Antibody variants against the MGS-like domain of carbamoyl phosphate synthase

The target is the MGS-like domain of the arginine-specific large chain of carbamoyl phosphate synthase from Geobacillus stearothermophilus. The binding site spans a helix rich in alanine and glutamate, the neighboring strands and loops, and part of a second helix. The binder is an antibody Fv. Every structure and outcome here is computed, and nothing has been measured.

Target sequence: PYLQKKANANEVYVIGNIDAELEAEMTAKQLTIVADVPFSDWVKRDTALAVIDLGKEEGEANKRMTALSRQLLVFTERETLKLFLQALDVDHLDVQPIHGWLEKKKQA

Starting antibody: VH: QVQLVQSGAEVKKPGSSVKVSCKASGYTFTKYVIHWVRQAPGQGLEWIGVIYLFNGIAAYNQKFKGRATITADKSTSTAYMELSSLRSEDTAVYYCARSPGGVSSPSRGFDVWGQGTLVTVSS VL: QIQLTQSPSSLSASVGDRVTITCSASSSIFNMYWYQQKPGKAPKAWIYKTSNLQSGVPSRFSGSGSGTDYTLTISSLQPEDFATYYCQQTHPLPYTFGGGTKVEIK

Modelled complex:
Amino acid sequence: PYLQKKANANEVYVIGNIDAELEAEMTAKQLTIVADVPFSDWVKRDTALAVIDLGKEEGEANKRMTALSRQLLVFTERETLKLFLQALDVDHLDVQPIHGWLEKKKQA
Amino acid sequence: QVQLVQSGAEVKKPGSSVKVSCKASGYTFTKYVIHWVRQAPGQGLEWIGVIYLFNGIAAYNQKFKGRATITADKSTSTAYMELSSLRSEDTAVYYCARSPGGVSSPSRGFDVWGQGTLVTVSS
Amino acid sequence: QIQLTQSPSSLSASVGDRVTITCSASSSIFNMYWYQQKPGKAPKAWIYKTSNLQSGVPSRFSGSGSGTDYTLTISSLQPEDFATYYCQQTHPLPYTFGGGTKVEIK
């Protein structure tokens, strides 16, 4: 339910770096990668979907918590992010309940 | 010397397909992405899609969904864009252009462009 | 999809004039990109991330803006600046371009 907040929510804010494979997958899923802009300017946007911090940067914990308090997704593990991308329906940008879906994918 | 060299001009009939090639040289092909952009005569620029060259994953402007196919051949450092079910409004110069991949180095836009390929669709 | 509206669509100005081209986005974006295109040639990257000049671009060019409103300014127009300028957004997909501003010298 809270992951359905907007049909046009497609922006993912990256703290640090992601590799080219993840970038390609996100772009193919119609996600817009946001970096090098002030977090406070981005996080309140209606189009904000998720924060990605795969390095779990020590000085960035407040950004992760702010994102959670605004009901955005937060990804700190590459494997979890990849499973989310595999489940993402590109035509509607809908997400399934993450916990159930992730457990099925890990067991396949 | 970084360059993108495209295939030559084409004249096509409505309903047919065209495949334009874009050969890259002078840089590490797989470190960048290739975009396709078209420009109808006297008009502005329209983005068609992008391909990541290291793994062949492509993304498209939804306007071209079902008609455009972007592919690449790493062994020849060549990207391709095929547009099917051609109409007269598809008459345009088709450009390939590269941009840096990766989020760690913010995009510098489309920094190198091919020379363009005129595709004319007429009965 | 973000619609970019450039203004004016064309202009005529004298050598030495200050020229300002605007690009308005249909909703807020974070950065604007600008390209210069001369007749019969492919576009050239000109300004990236709103205000950064590409290598080789003369310092008389500048870019600015935020939110929905962005500008490209030429402080003292030169004959070689005679071209069409396009703005572009790369956020969100699909990437979109403005309709262009043709700069002509009187």

Antibody residues carry H: for the heavy chain or L: for the light chain, and target residues have no prefix. Numbering is sequential along each chain.

In the starting model, H:Y52, H:F54 and H:I57 of CDR-H2 lie along the target helix that runs through A20 and T27. In CDR-H3, H:V103 meets V14 and I18. CDR-L1 sets L:F30 among V34, V37, D41, W42 and R45, while CDR-L3 lies beside E11, Q30 and T32. Each mutant is compared with the reference, the best design so far, which is initially the starting antibody.

1. H:Y52→W with L:H91→Y has a strongly negative predicted effect. In the reference, the tyrosine hydrogen-bonds to E23 and T27, and the histidine rests against E11 and T32. Both replacements are bulkier, but the mutant cannot be placed reliably on the target, so the cause is unclear. Neither is kept.

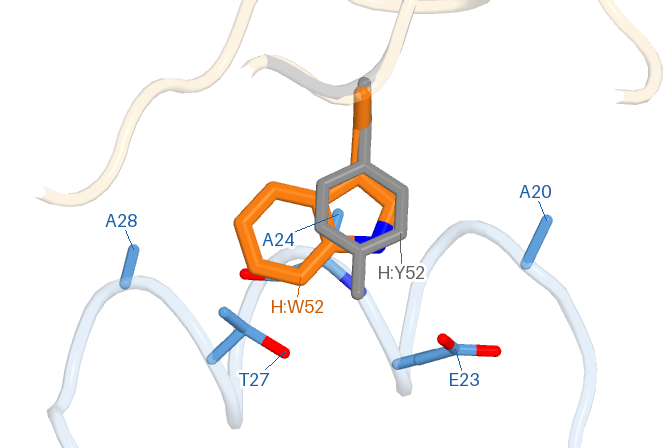
H:Y52→W overlaid on the reference pose near E23, A24 and T27, with the old side chain gray, the new one orange and target residues blue. Dashes in these pictures mark polar contacts in a single prediction; only those that persist from model to model count as bonds in the text.

2. For H:L53→P with H:V103→I, the predicted effect is positive, and this mutant becomes the reference. Position H:53 has no stable contact with the target before or after. At H:103, the longer isoleucine meets N17, whereas valine met V14 and I18. Proline may stiffen CDR-H2, or the added carbon may fit the surface better, but the pair shares the credit.

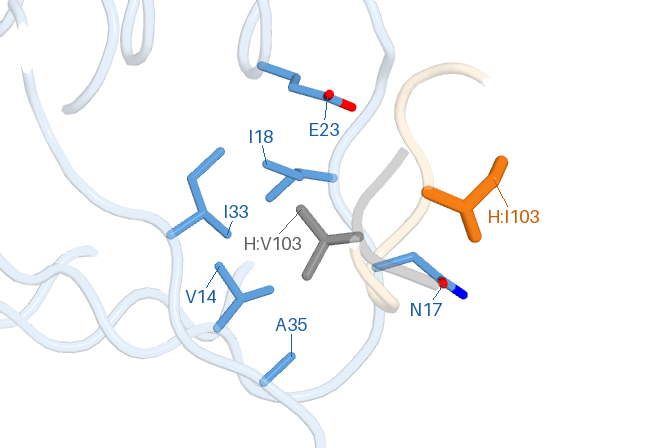
H:V103→I among V14, N17, I18 and I33.

3. L:S28→K is predicted to have a negative effect and is dropped. The serine only grazes R45 in this reference. Lysine finds no lasting partner, and the antibody binds in a different orientation in the model. A long, positive side chain may be unwelcome so near an arginine.

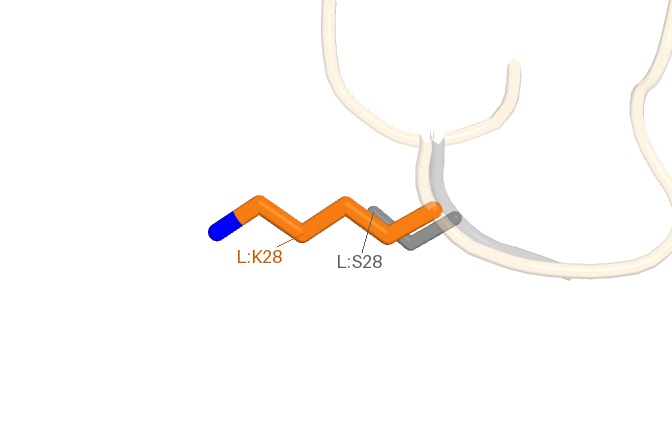
L:S28→K, with the reference overlaid on the new pose and no target residue close enough to draw.

4. The prediction for L:L93→P is negative, so leucine stays. It lies against T27 and Q30, whereas proline makes no steady contact and the antibody sits differently. Proline shortens the side chain's reach and constrains the backbone, either of which could unsettle CDR-L3.

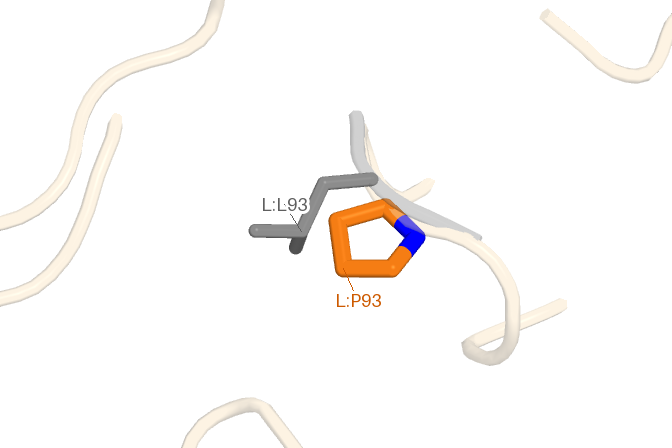
L:L93→P, with the reference superimposed on the new pose and no target residue in range.

5. Combining L:H91→R and L:P92→S gives a large negative predicted effect, and the reference stands. The histidine hydrogen-bonds to E11 and, through its backbone, to T32, which the proline also brushes. Neither replacement holds on to the target. The antibody shifts, separating H:Y52 from T27 and H:Y60 from Q30. Arginine might seem a natural partner for acidic E11, but no such pairing appears here.

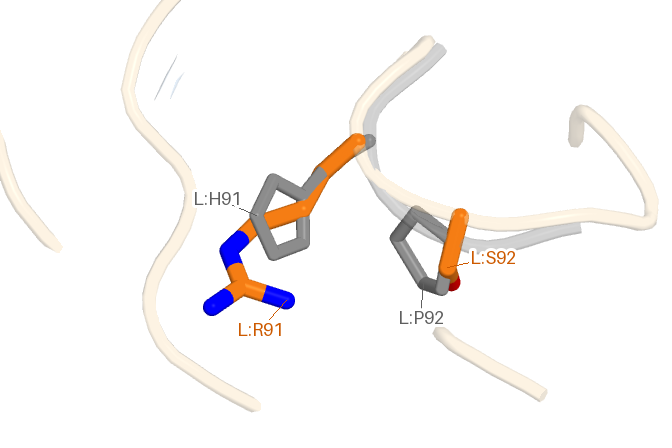
L:H91→R and L:P92→S, with the reference overlaid on the new pose and no target residue near enough to show.

6. H:F54→W together with L:L93→P comes out strongly negative in the prediction and is discarded. The reference has phenylalanine against A20 and E21 and leucine against T27 and Q30, while the mutant has no dependable placement. The proline is already unfavorable alone. Tryptophan may add to the damage, though it is not tested separately.

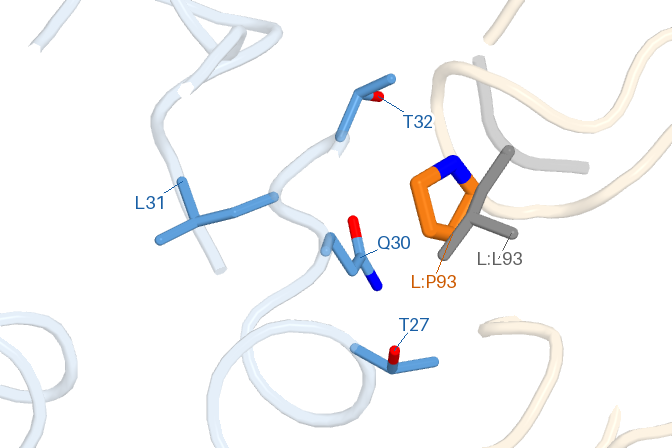
L:L93→P beside T27, Q30, L31 and T32.

7. With H:Y52→N and H:G101→S, the predicted effect is negative, and neither carries forward. The antibody adopts another pose, in which asparagine hydrogen-bonds to the backbone of A20 and serine touches I18, where glycine only skimmed E23. These new contacts apparently fail to make up for losing the tyrosine's hydrogen bonds and its cover of E23, A24 and T27.

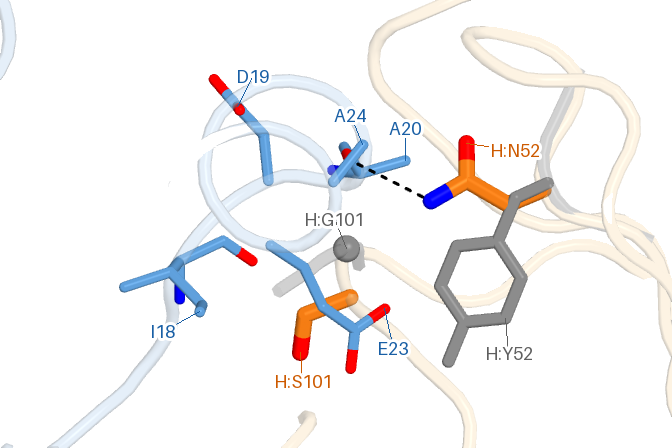
H:Y52→N and H:G101→S near I18, A20 and E23, with the reference overlaid on the new pose.

8. H:Y52→W alone is about neutral in the prediction, and tyrosine is retained. Tryptophan gives up the hydrogen bonds to E23 and T27 but still covers both residues and A24. A broad aromatic face may therefore matter more here than the hydroxyl. This also casts suspicion on L:H91→Y in the first mutant, although the reference has changed since.

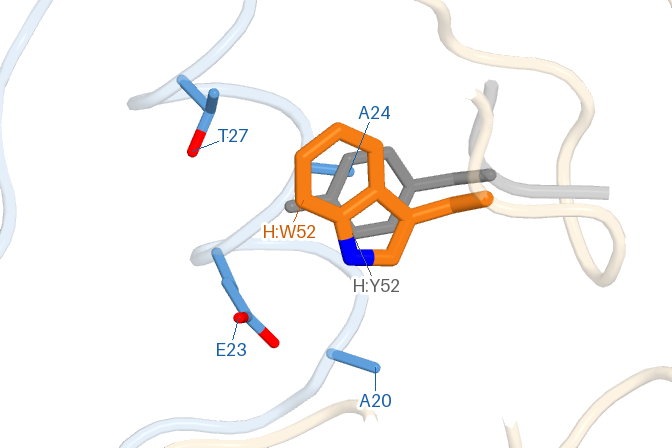
H:Y52→W next to A20, E23, A24 and T27.

9. Pairing H:Y52→M with L:H91→N produces a strongly negative predicted effect, leaving the reference unchanged. The mutant removes both the ring that lies on the helix and the ring that sits against E11 and T32. Weakening both anchors is a plausible explanation, but there is no trustworthy pose to confirm it.

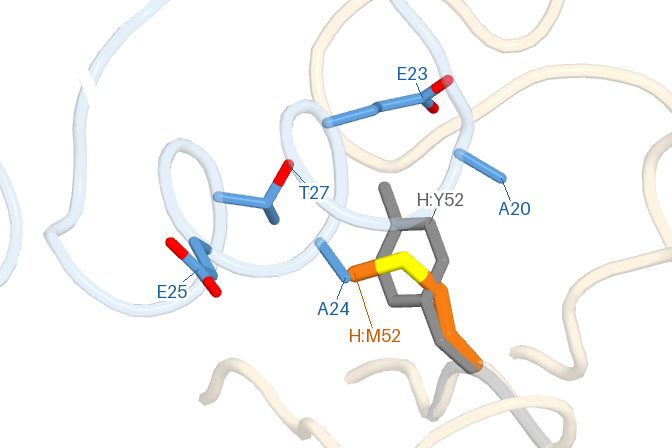
H:Y52→M placed on the reference pose near E23, A24 and T27.

10. H:F54→L has a negative predicted effect and is not kept. Phenylalanine lies against A20 and E21, while leucine scarcely reaches A20. Across the interface, L:F30 also loses touch with V34. Hydrophobic character alone seems insufficient at H:54, where the flat ring probably spans the helix surface better.

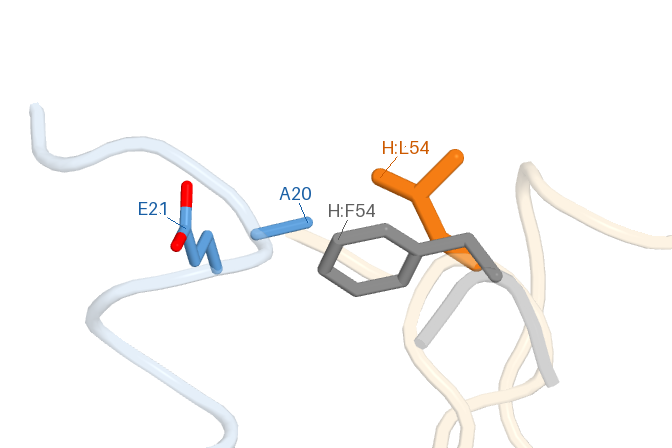
H:F54→L beside A20 and E21.

11. The predicted effect of L:T90→L is positive, making this mutant the reference. Neither residue has a steady contact with the target, so contacts do not explain the gain. One possibility is that leucine helps support CDR-L3, where its neighbor L:H91 does meet the target.

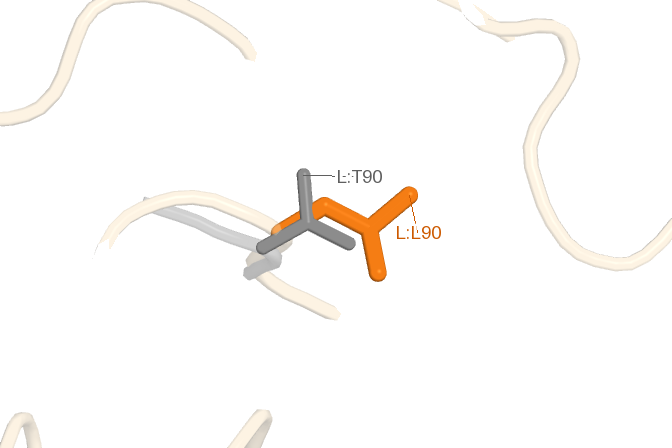
L:T90→L, with the earlier antibody overlaid on the new pose and no target residue within drawing distance.

12. H:G101→M brings a positive predicted effect and joins the reference. Glycine makes only glancing contact with E23, whereas methionine reaches A20. Its flexible, nonpolar side chain probably covers more of the alanine, which H:F54 also touches.

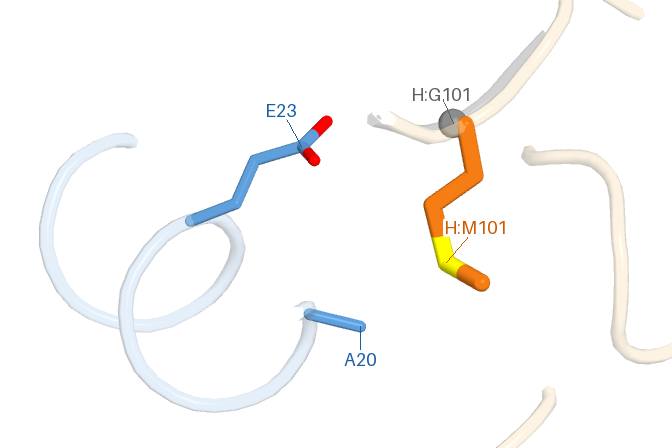
H:G101→M near A20 and E23.

13. L:L93→M leaves the prediction essentially unchanged, so leucine remains. Methionine rests on T27 and Q30 just as leucine does, and H:F54 picks up a contact with A24 without a clear benefit. The position appears to accept either nonpolar side chain of this size.

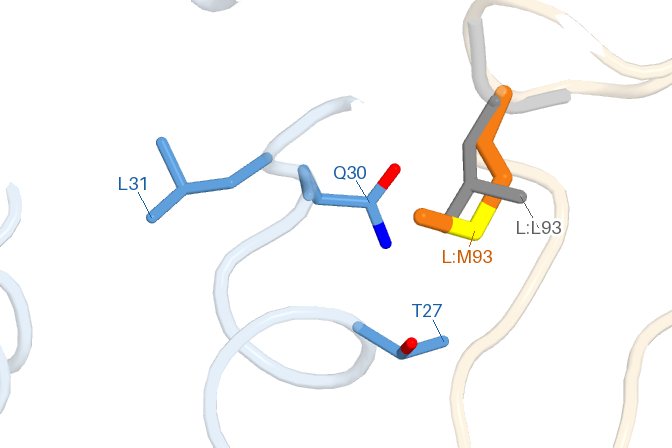
L:L93→M alongside T27, Q30 and L31.

14. For H:I57→D with L:L93→Y, the predicted effect is strongly negative, and both are dropped. Aspartate keeps isoleucine's contact with A24 and adds A28. Tyrosine keeps T27, loses Q30 and gains a backbone hydrogen bond to T32, while H:F54 gains A24. These contacts do not account for so large a loss. Placing a charge against alanines on an acidic helix could be costly, but the bulkier tyrosine may also contribute.

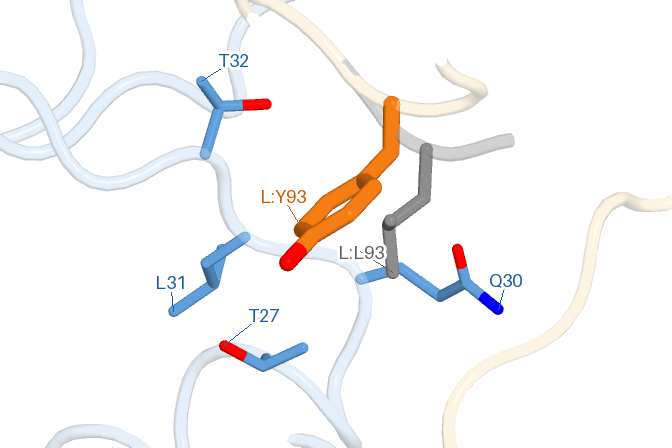
L:L93→Y near T27, Q30 and T32.

15. H:I103→L makes little predicted difference, and isoleucine stays. In the current reference, it nestles among V14, N17, I18 and I33. Leucine trades N17 for A35 and keeps the rest, suggesting that this mostly hydrophobic patch accommodates either branching pattern.

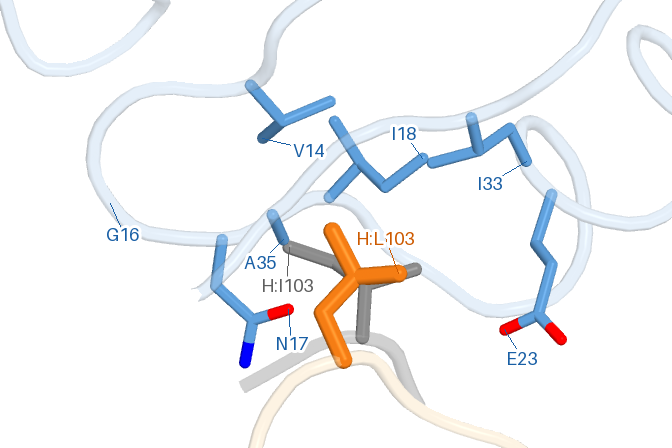
H:I103→L among V14, N17, I18, I33 and A35.

16. A large negative predicted effect follows from H:Y52→N with L:S28→N, so the reference is retained. There, tyrosine engages E23, A24 and T27, and the serine backbone hydrogen-bonds to R45. The mutant's placement is too uncertain to read contacts from. Loss of the aromatic ring would fit mutants 7 and 9, though each of these also carries a second substitution.

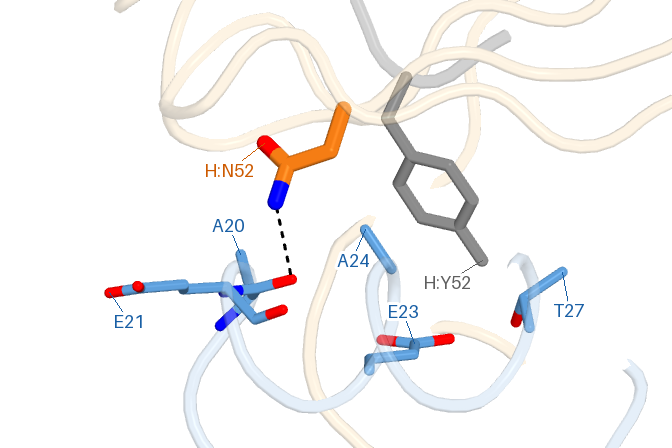
H:Y52→N near A20, E23, A24 and T27.

The best design overall is mutant 12, which carries H:L53→P, H:G101→M, H:V103→I and L:T90→L. Its predicted binding is far better than that of the starting antibody, and its interface is modelled with confidence.

Final antibody: VH: QVQLVQSGAEVKKPGSSVKVSCKASGYTFTKYVIHWVRQAPGQGLEWIGVIYPFNGIAAYNQKFKGRATITADKSTSTAYMELSSLRSEDTAVYYCARSPMGISSPSRGFDVWGQGTLVTVSS VL: QIQLTQSPSSLSASVGDRVTITCSASSSIFNMYWYQQKPGKAPKAWIYKTSNLQSGVPSRFSGSGSGTDYTLTISSLQPEDFATYYCQQLHPLPYTFGGGTKVEIK

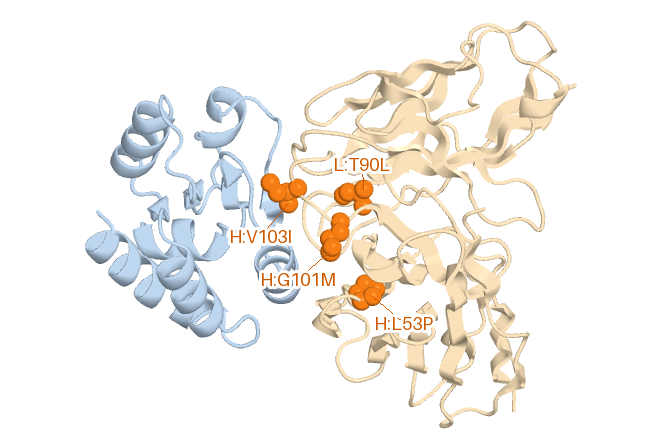
The whole final complex, with the target pale blue, the antibody pale orange and side chains that differ from the start as orange spheres.

Along the target helix, the predictions favor aromatic and nonpolar side chains: tyrosine or tryptophan at H:52 over E23, A24 and T27, phenylalanine rather than leucine at H:54, and methionine at H:101 against A20. H:I57 covers A24, and either isoleucine or leucine at H:103 suits the patch formed by V14, I18 and I33.

On the light chain, they favor keeping histidine at L:91 beside E11 and T32, leucine or methionine at L:93, and serine at L:28 near R45. Leucine at L:90 helps without steadily touching the target. The final model also sets L:F30 against V37, D41, W42 and R45, pairs H:K65 with D91 in a salt bridge, and has backbone hydrogen bonds from H:Y60 to Q30 and H:G102 to E23, although no mutant tests these positions.

The predictions argue against proline at L:93 and lysine at L:28. With less certainty, because the evidence comes from paired substitutions, they also disfavor removing the ring at H:52, replacing L:H91 and putting a negative charge at H:57.